# Shaping a nanobody interface against a Pichia protein

The target is a ribosomal protein/NADH dehydrogenase domain-containing protein from Pichia.

Target sequence: MVAISPAVKEIRFLLPQAASTFKNFVLKAYPEIKKQHPYLPVLIRECQGVQPTVVVRLDKGVEVKKHVGNFSEAELKNLLQNP

Starting nanobody, numbered sequentially along its chain: EVQLVESGGGLVQPGGSLRLSCAASGRIRGFLYGAWYRQAPGKGRELVAGITSDGDTNYADSVKGRFTISRDNAKNTLYLQMNSLRPEDTAVYYCVADIMSPLPDSPSGFEVEQYWGQGTLVTVSS

Structure prediction before any mutation:
Amino acid sequence: MVAISPAVKEIRFLLPQAASTFKNFVLKAYPEIKKQHPYLPVLIRECQGVQPTVVVRLDKGVEVKKHVGNFSEAELKNLLQNP
Amino acid sequence: EVQLVESGGGLVQPGGSLRLSCAASGRIRGFLYGAWYRQAPGKGRELVAGITSDGDTNYADSVKGRFTISRDNAKNTLYLQMNSLRPEDTAVYYCVADIMSPLPDSPSGFEVEQYWGQGTLVTVSS
Repeated sequence: MVAISPAVKEIRFLLPQAASTFKNFVLKAYPEIKKQHPYLPVLIRECQGVQPTVVVRLDKGVEVKKHVGNFSEAELKNLLQNP
Repeated sequence: EVQLVESGGGLVQPGGSLRLSCAASGRIRGFLYGAWYRQAPGKGRELVAGITSDGDTNYADSVKGRFTISRDNAKNTLYLQMNSLRPEDTAVYYCVADIMSPLPDSPSGFEVEQYWGQGTLVTVSS
């Protein structure tokens, strides 16, 4: 189960093309997030040369950007719940 | 550019049925999530039904057992079968999809973005 902070207004995931814990997490979590938060935009971009990155947009245009290449699944869940 | 077009709305008597369609066009590799929302006059927009790429579905309590969401991946089309319609179902119905498309400047890359249709009116009245 992936809990999302109610302060979150948009999530962007930047995926490298190589297989990774992050990529697996994003692809598995995406349908769960959309079921629980149908209003929440969740954008994914996969391309070469990107670092694995999560961007969370909050109120008033505030964004939190994290490079997550070494994050565990637990750390990724915590980031979405506590940006 | 991706576009969603709804069809199938109209006037129907209580107890009747309608089938809504939502066709996606443009350069599309597929979609990860599809949904139908509705907005009744003077009310907020509410989720009616959603379906994931793996076929898992969810429904608002008010429509469970009466409405069925489905998809045809070959046609890039979402459907909403609406049975046993009630006057309370009167609303503008919107198709929503999270669409995977190729990046124009990165031939092996993709992006997922959310798109909304313009809506189709369903009126349920005697």

Every structure and every effect on binding described here comes from computation rather than experiment.

## Around the target's Tyr30, Lys34 and Lys35 and the neighboring strand

The first variant, D56E, lengthens an acidic side chain in the binder's CDR2, where Asp56 lies against the target's Lys35 and forms a salt bridge with it. The substitution is predicted to be damaging. The complex cannot be modelled reliably, so there are no new contacts to explain why, but keeping the charge is evidently not enough.

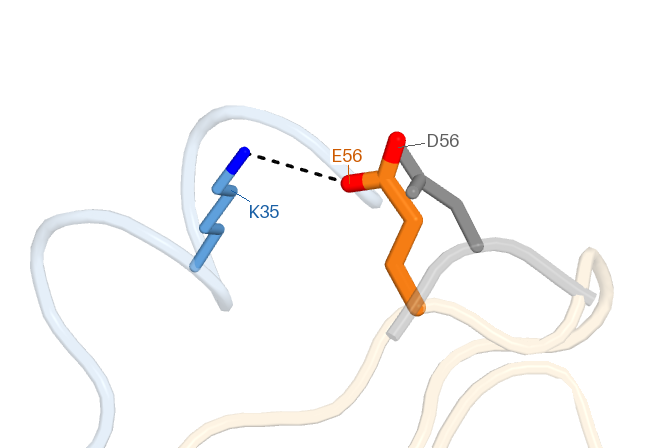
D56E beside the target's Lys35, with the old side chain in gray, the new one in orange and the target in blue. The close-ups each come from a single predicted structure, whose polar contacts are dashed; the text goes by what most predictions agree on, which may be fewer bonds.

Y33W + D98Q changes two binder residues that meet the target's Lys34. Tyr33 in CDR1 rests against that lysine, while Asp98 in CDR3 forms a salt bridge with it and also touches and hydrogen-bonds to the target's Tyr30. The pair underperforms the starting design in silico, and its placement on the target is uncertain. Either the lost negative charge or the bulkier ring could be responsible.

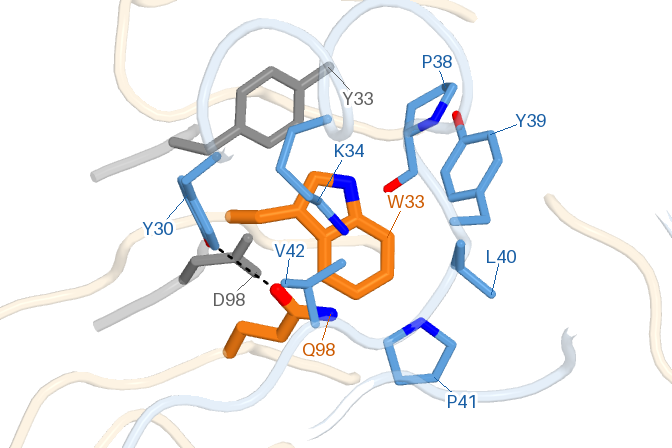
Y33W + D98Q with the target's Tyr30, Lys34 and Pro38 through Val42.

In CDR3, L103P replaces a leucine that lies across the target's Arg45 and Cys47. Proline is predicted to be tolerated, without a gain, so the starting design remains the running best. The new residue only grazes the target's Glu46. Elsewhere, binder Tyr33 reaches target Pro38, and binder Asp56 stops leaning on target Lys35. The leucine's contacts seem dispensable in this setting.

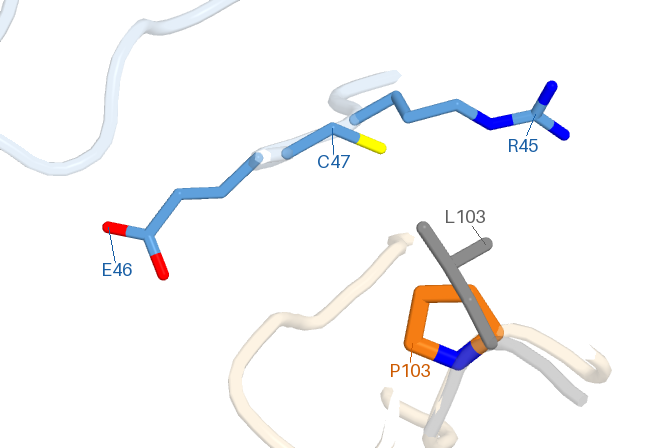
L103P next to the target's Arg45, Glu46 and Cys47.

The binder's Val112 pairs with the target's strand at Ile44, through a backbone-to-backbone hydrogen bond and close packing. V112F puts an aromatic ring there, and it underperforms in silico. No dependable binding geometry emerges. A plausible reading is that phenylalanine is too large for a spot where two backbones must lie close together.

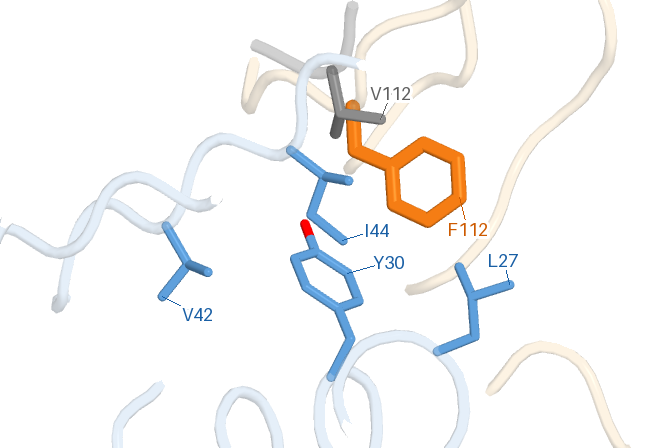
V112F among the target's Leu27, Tyr30, Val42 and Ile44.

Y33L + D98L puts leucine in place of both the tyrosine resting on the target's Lys34 and the aspartate bonded to its Lys34 and Tyr30. This combination is predicted to be damaging, and it leaves the binding mode unresolved. Leucine's side chain can form neither a salt bridge nor a hydrogen bond, though losing the ring at position 33 may matter too.

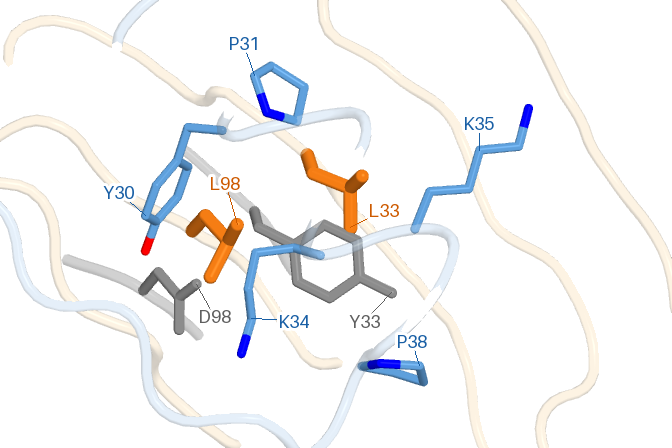
Y33L + D98L with the target's Tyr30, Pro31, Lys34, Lys35 and Pro38.

D98F changes the aspartate alone, offering a nonpolar ring to its target partners Tyr30 and Lys34. In silico, the variant underperforms the running best, with no trustworthy complex to inspect. A change at position 98 is therefore enough to hurt the prediction, probably because the target's lysine and tyrosine hydroxyl are better served by a carboxylate.

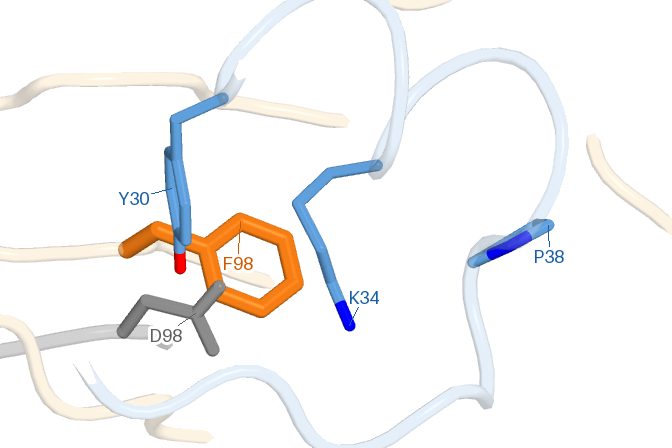
D98F near the target's Tyr30, Lys34 and Pro38.

Y33F removes just the hydroxyl from the binder tyrosine that rests on the target's Lys34. This is predicted to be advantageous, and the variant becomes the running best. Phe33 keeps the lysine contact and adds one with the target's Pro38. A plain aromatic ring likely suits the nonpolar surface formed by a proline and the hydrocarbon stem of a lysine.

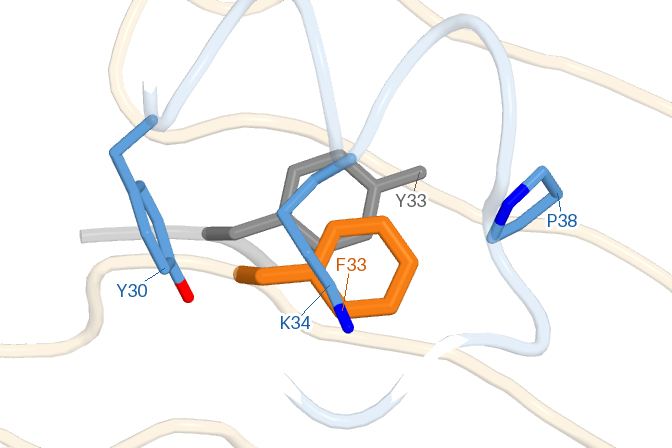
Y33F with the target's Tyr30, Lys34 and Pro38.

## Where CDR3 meets the target's loops and helix

With Phe33 in place, Q114R changes a CDR3 glutamine that only brushes the target's Lys34, Pro41 and Leu43. The variant outperforms the running best in silico, and Arg114 is carried forward. It settles against the target's Pro41 and hydrogen-bonds to the backbone of its Tyr39.

There are apparent costs. Arg114 sits near the like charge of target Lys34, binder Asp98 loses its hydrogen bond to target Tyr30, and the framework's Tyr37 and Leu47 lose contact with target Tyr39 and Pro38, respectively. Arginine's longer reach to the loop seems to outweigh these.

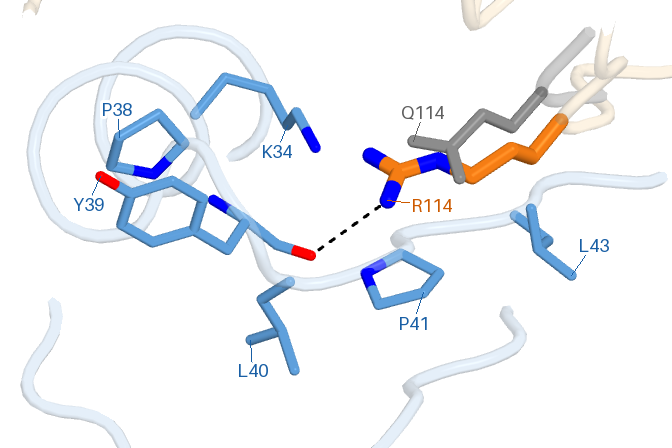
Q114R with the target's Lys34, Pro38 through Pro41, and Leu43.

The binder's Ser106, in CDR3, has no consistent contact with the target. S106Y gives it a large aromatic side chain and is predicted to be strongly damaging. Yet Tyr106 hydrogen-bonds to the target's Gln17 and lies against its Gln17, Cys47 and Gln48. These contacts do not explain the result, and they show that a fuller interface need not be a better one.

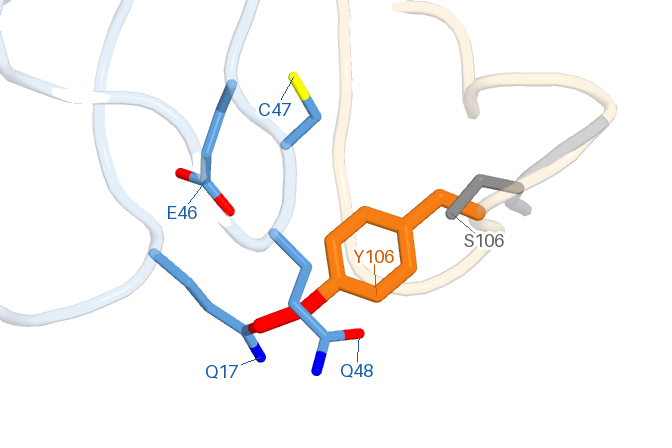
S106Y beside the target's Gln17, Glu46, Cys47 and Gln48.

N58D + L103P alters a CDR2 asparagine that skims the target's Pro38 and Tyr39, along with the CDR3 leucine resting on its Arg45. The variant underperforms by a wide margin in silico. Asp58 finds no lasting partner, Pro103 just reaches the target's Glu46, and the nanobody shifts position. Its Phe33 leaves target Lys34 and Pro38, and its Leu47 leaves target Tyr39, although its Asp98 regains target Tyr30 and its Ser106 meets target Cys47. The earlier tolerance of L103P casts suspicion on the new charge, but that was a different background, so the cause stays open.

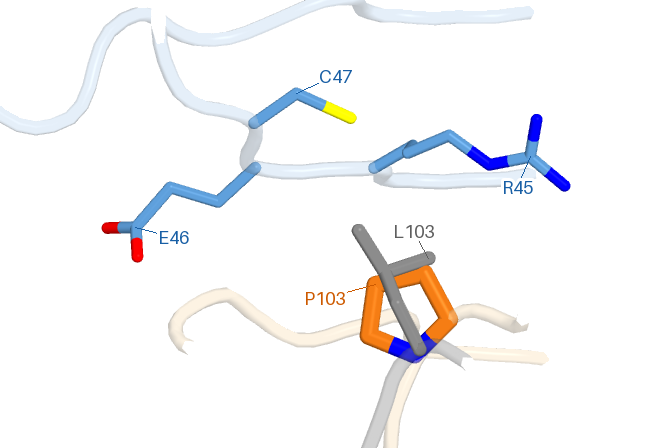
The L103P substitution of this pair, with the target's Arg45, Glu46 and Cys47.

D98Y + R114Y replaces two charged binder residues: Asp98, salt-bridged to the target's Lys34, and Arg114, which contacts the target's Pro41 and Tyr39 backbone. The pair is predicted to be severely damaging, and the nanobody finds no convincing placement. Losing the acid fits the earlier results at position 98, although that effect cannot be separated from losing the arginine.

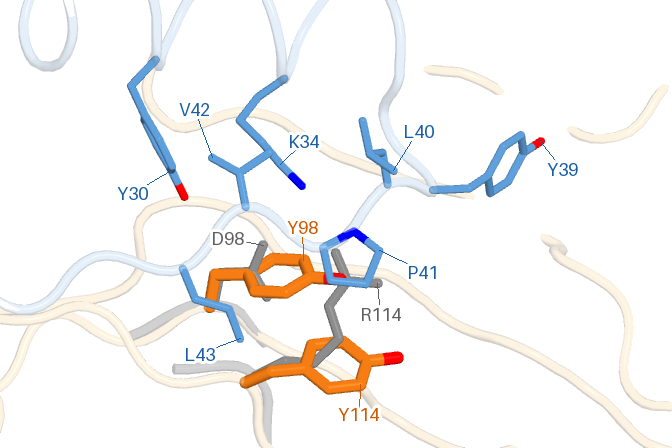
D98Y + R114Y laid onto the running best's pose, with the target's Tyr30, Lys34 and Tyr39 through Leu43.

D98E + S106Y lengthens the acid paired with the target's Lys34 and puts tyrosine in place of the unengaged Ser106. This variant far outperforms the running best in silico, and both substitutions are kept.

Glu98 retains the salt bridge, lies along the target's Lys34, and hydrogen-bonds to its Tyr30 and the backbone of its Val42. Tyr106 covers the target's Gln17, Cys47 and Gln48, hydrogen-bonding to both glutamines. The binder's Leu47, Thr52 and Asp56 gain contact with target Pro38, Lys34 and Lys35, respectively, while Arg114 gives up its bond to the target's Tyr39 backbone.

Since S106Y alone fares so poorly on the same background, D98E makes the difference between those two variants. Its extra methylene probably lets the carboxylate reach partners that aspartate cannot engage all at once.

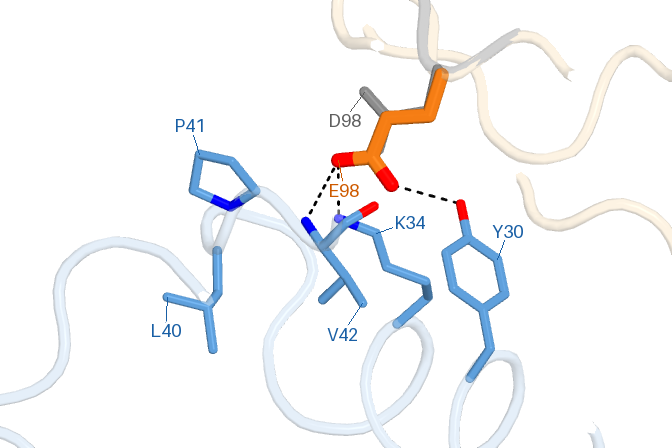
The D98E substitution of this pair, with the target's Tyr30, Lys34, Leu40, Pro41 and Val42.

## Along the target's strand from Ile44 to Glu46

F110N replaces a CDR3 ring that sits against the target's Ile44 and Glu46, at a position whose backbone hydrogen-bonds to that of Glu46. The substitution is predicted to be tolerated, leaving the running best unchanged. Asn110 keeps the backbone bond and trades the packing for a side-chain hydrogen bond to Glu46. Binder Tyr37 regains target Tyr39, while binder Glu111 loses its salt bridge to target Arg45. The backbone pairing may matter more here than the side chain does.

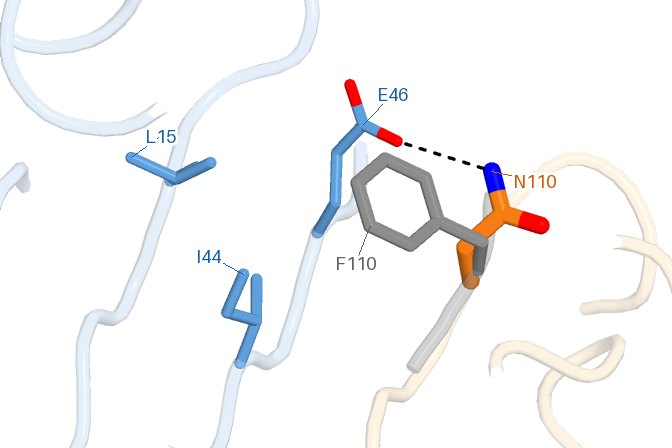
F110N with the target's Leu15, Ile44 and Glu46.

Next door, E111D shortens the binder acid that forms the salt bridge with the target's Arg45. In silico it performs about as well as the running best, and Glu111 stays. Asp111 makes the same bridge, and binder Thr52 picks up contact with target Lys35. The long, flexible arginine can presumably accommodate either acid.

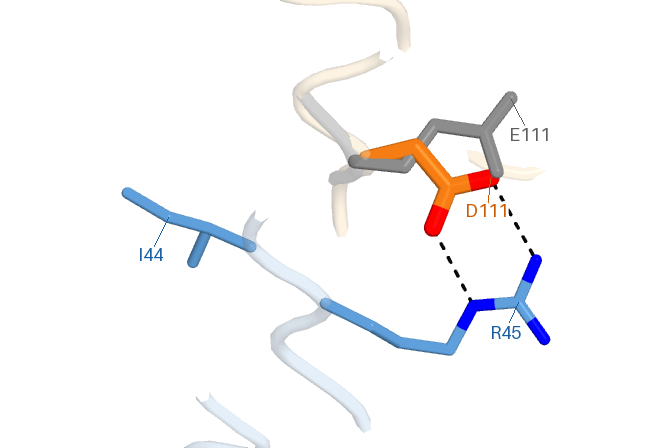
E111D alongside the target's Ile44 and Arg45.

## The target's Pro38 patch and Gln17 loop

F33L + D54N exchanges the binder ring lying on the target's Lys34 and Pro38 for leucine, and neutralizes a CDR2 aspartate with no regular target contact. Together they are predicted to be highly damaging. Leu33 holds on to Pro38 but loses Lys34, and Asn54 remains unengaged. The binder's Leu47 and Asn58 also come away from Pro38, and its Asp56 from target Lys35, despite new hydrogen bonds from binder Gly50 and Arg114 to target Tyr39. Leucine may be too small to span this patch, though D54N could contribute as well.

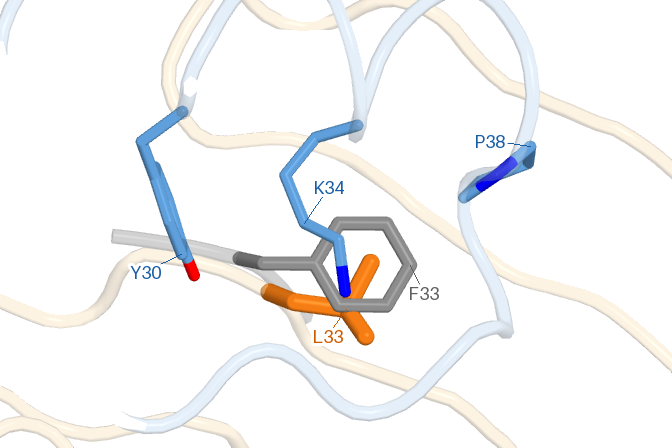
The F33L substitution of this pair, with the target's Tyr30, Lys34 and Pro38.

Y106T trims the binder tyrosine that covers the target's Gln17, Cys47 and Gln48 and hydrogen-bonds to the glutamines. Threonine is predicted to be tolerated, though it is not carried forward. It makes only glancing contact with Cys47, while binder Glu113 gains a salt bridge to target Arg12 and binder Thr52 meets target Lys35. Either these gains compensate or the tyrosine adds little, which would fit Glu98 being the more important half of their pair.

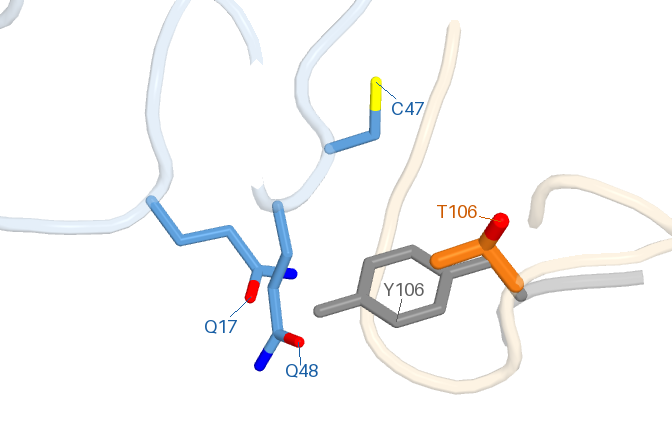
Y106T near the target's Gln17, Cys47 and Gln48.

S108N alters a CDR3 serine whose backbone hydrogen-bonds to the target's Gln17. The predicted effect is about neutral, so the running best stands. Asn108 preserves the bond, while binder Tyr106 loses its hold on target Gln48. A contact made through the backbone is probably indifferent to this modest side-chain change.

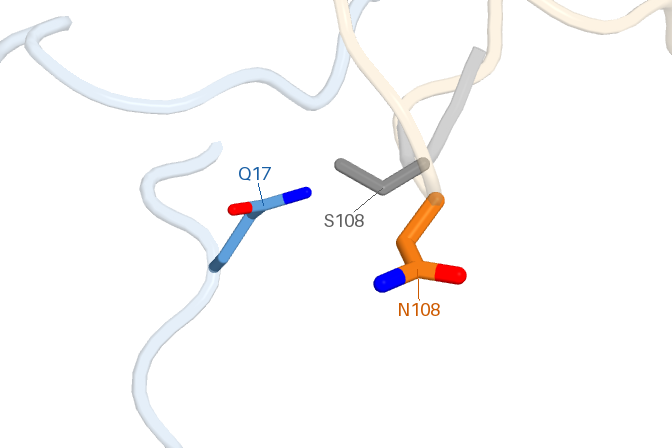
S108N beside the target's Gln17.

## What this target wants from a binder

The best design overall carries Y33F + D98E + S106Y + Q114R. It far outperforms the starting nanobody in silico, and its interface is predicted with confidence.

Final sequence: EVQLVESGGGLVQPGGSLRLSCAASGRIRGFLFGAWYRQAPGKGRELVAGITSDGDTNYADSVKGRFTISRDNAKNTLYLQMNSLRPEDTAVYYCVAEIMSPLPDYPSGFEVERYWGQGTLVTVSS

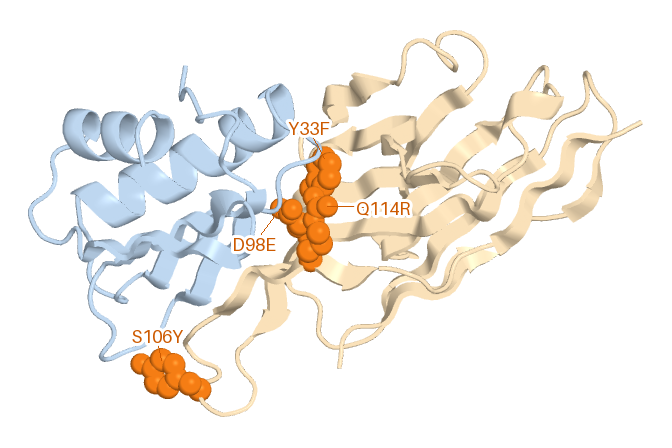
The whole final complex, with the target in pale blue, the binder in pale orange and the side chains that differ from the start as orange spheres.

The predictions favor a binder anchored around the target's Tyr30, Lys34 and Pro38. That means an acid at binder position 98, with glutamate doing best, although it is only seen alongside Tyr106 or Thr106. It also means phenylalanine at 33 to span the target's Lys34 and Pro38, and arginine at 114 to reach its Pro41.

Along the target's strand, binder positions 110 and 112 supply backbone hydrogen bonds to Glu46 and Ile44. Compact valine is preferred to phenylalanine at 112, whereas 110 accepts phenylalanine or asparagine and 111 takes either acid. Position 108 accepts serine or asparagine, and with Glu98 present, 106 can be tyrosine or threonine.

The predictions argue against glutamate at 56, and against tyrosine at 106 while 98 is still aspartate. Leucine or tryptophan at 33, N58D and D54N are suspect, though each appears only in combination. The most consistent warning concerns position 98, where every variant that removes the negative charge is predicted to be damaging.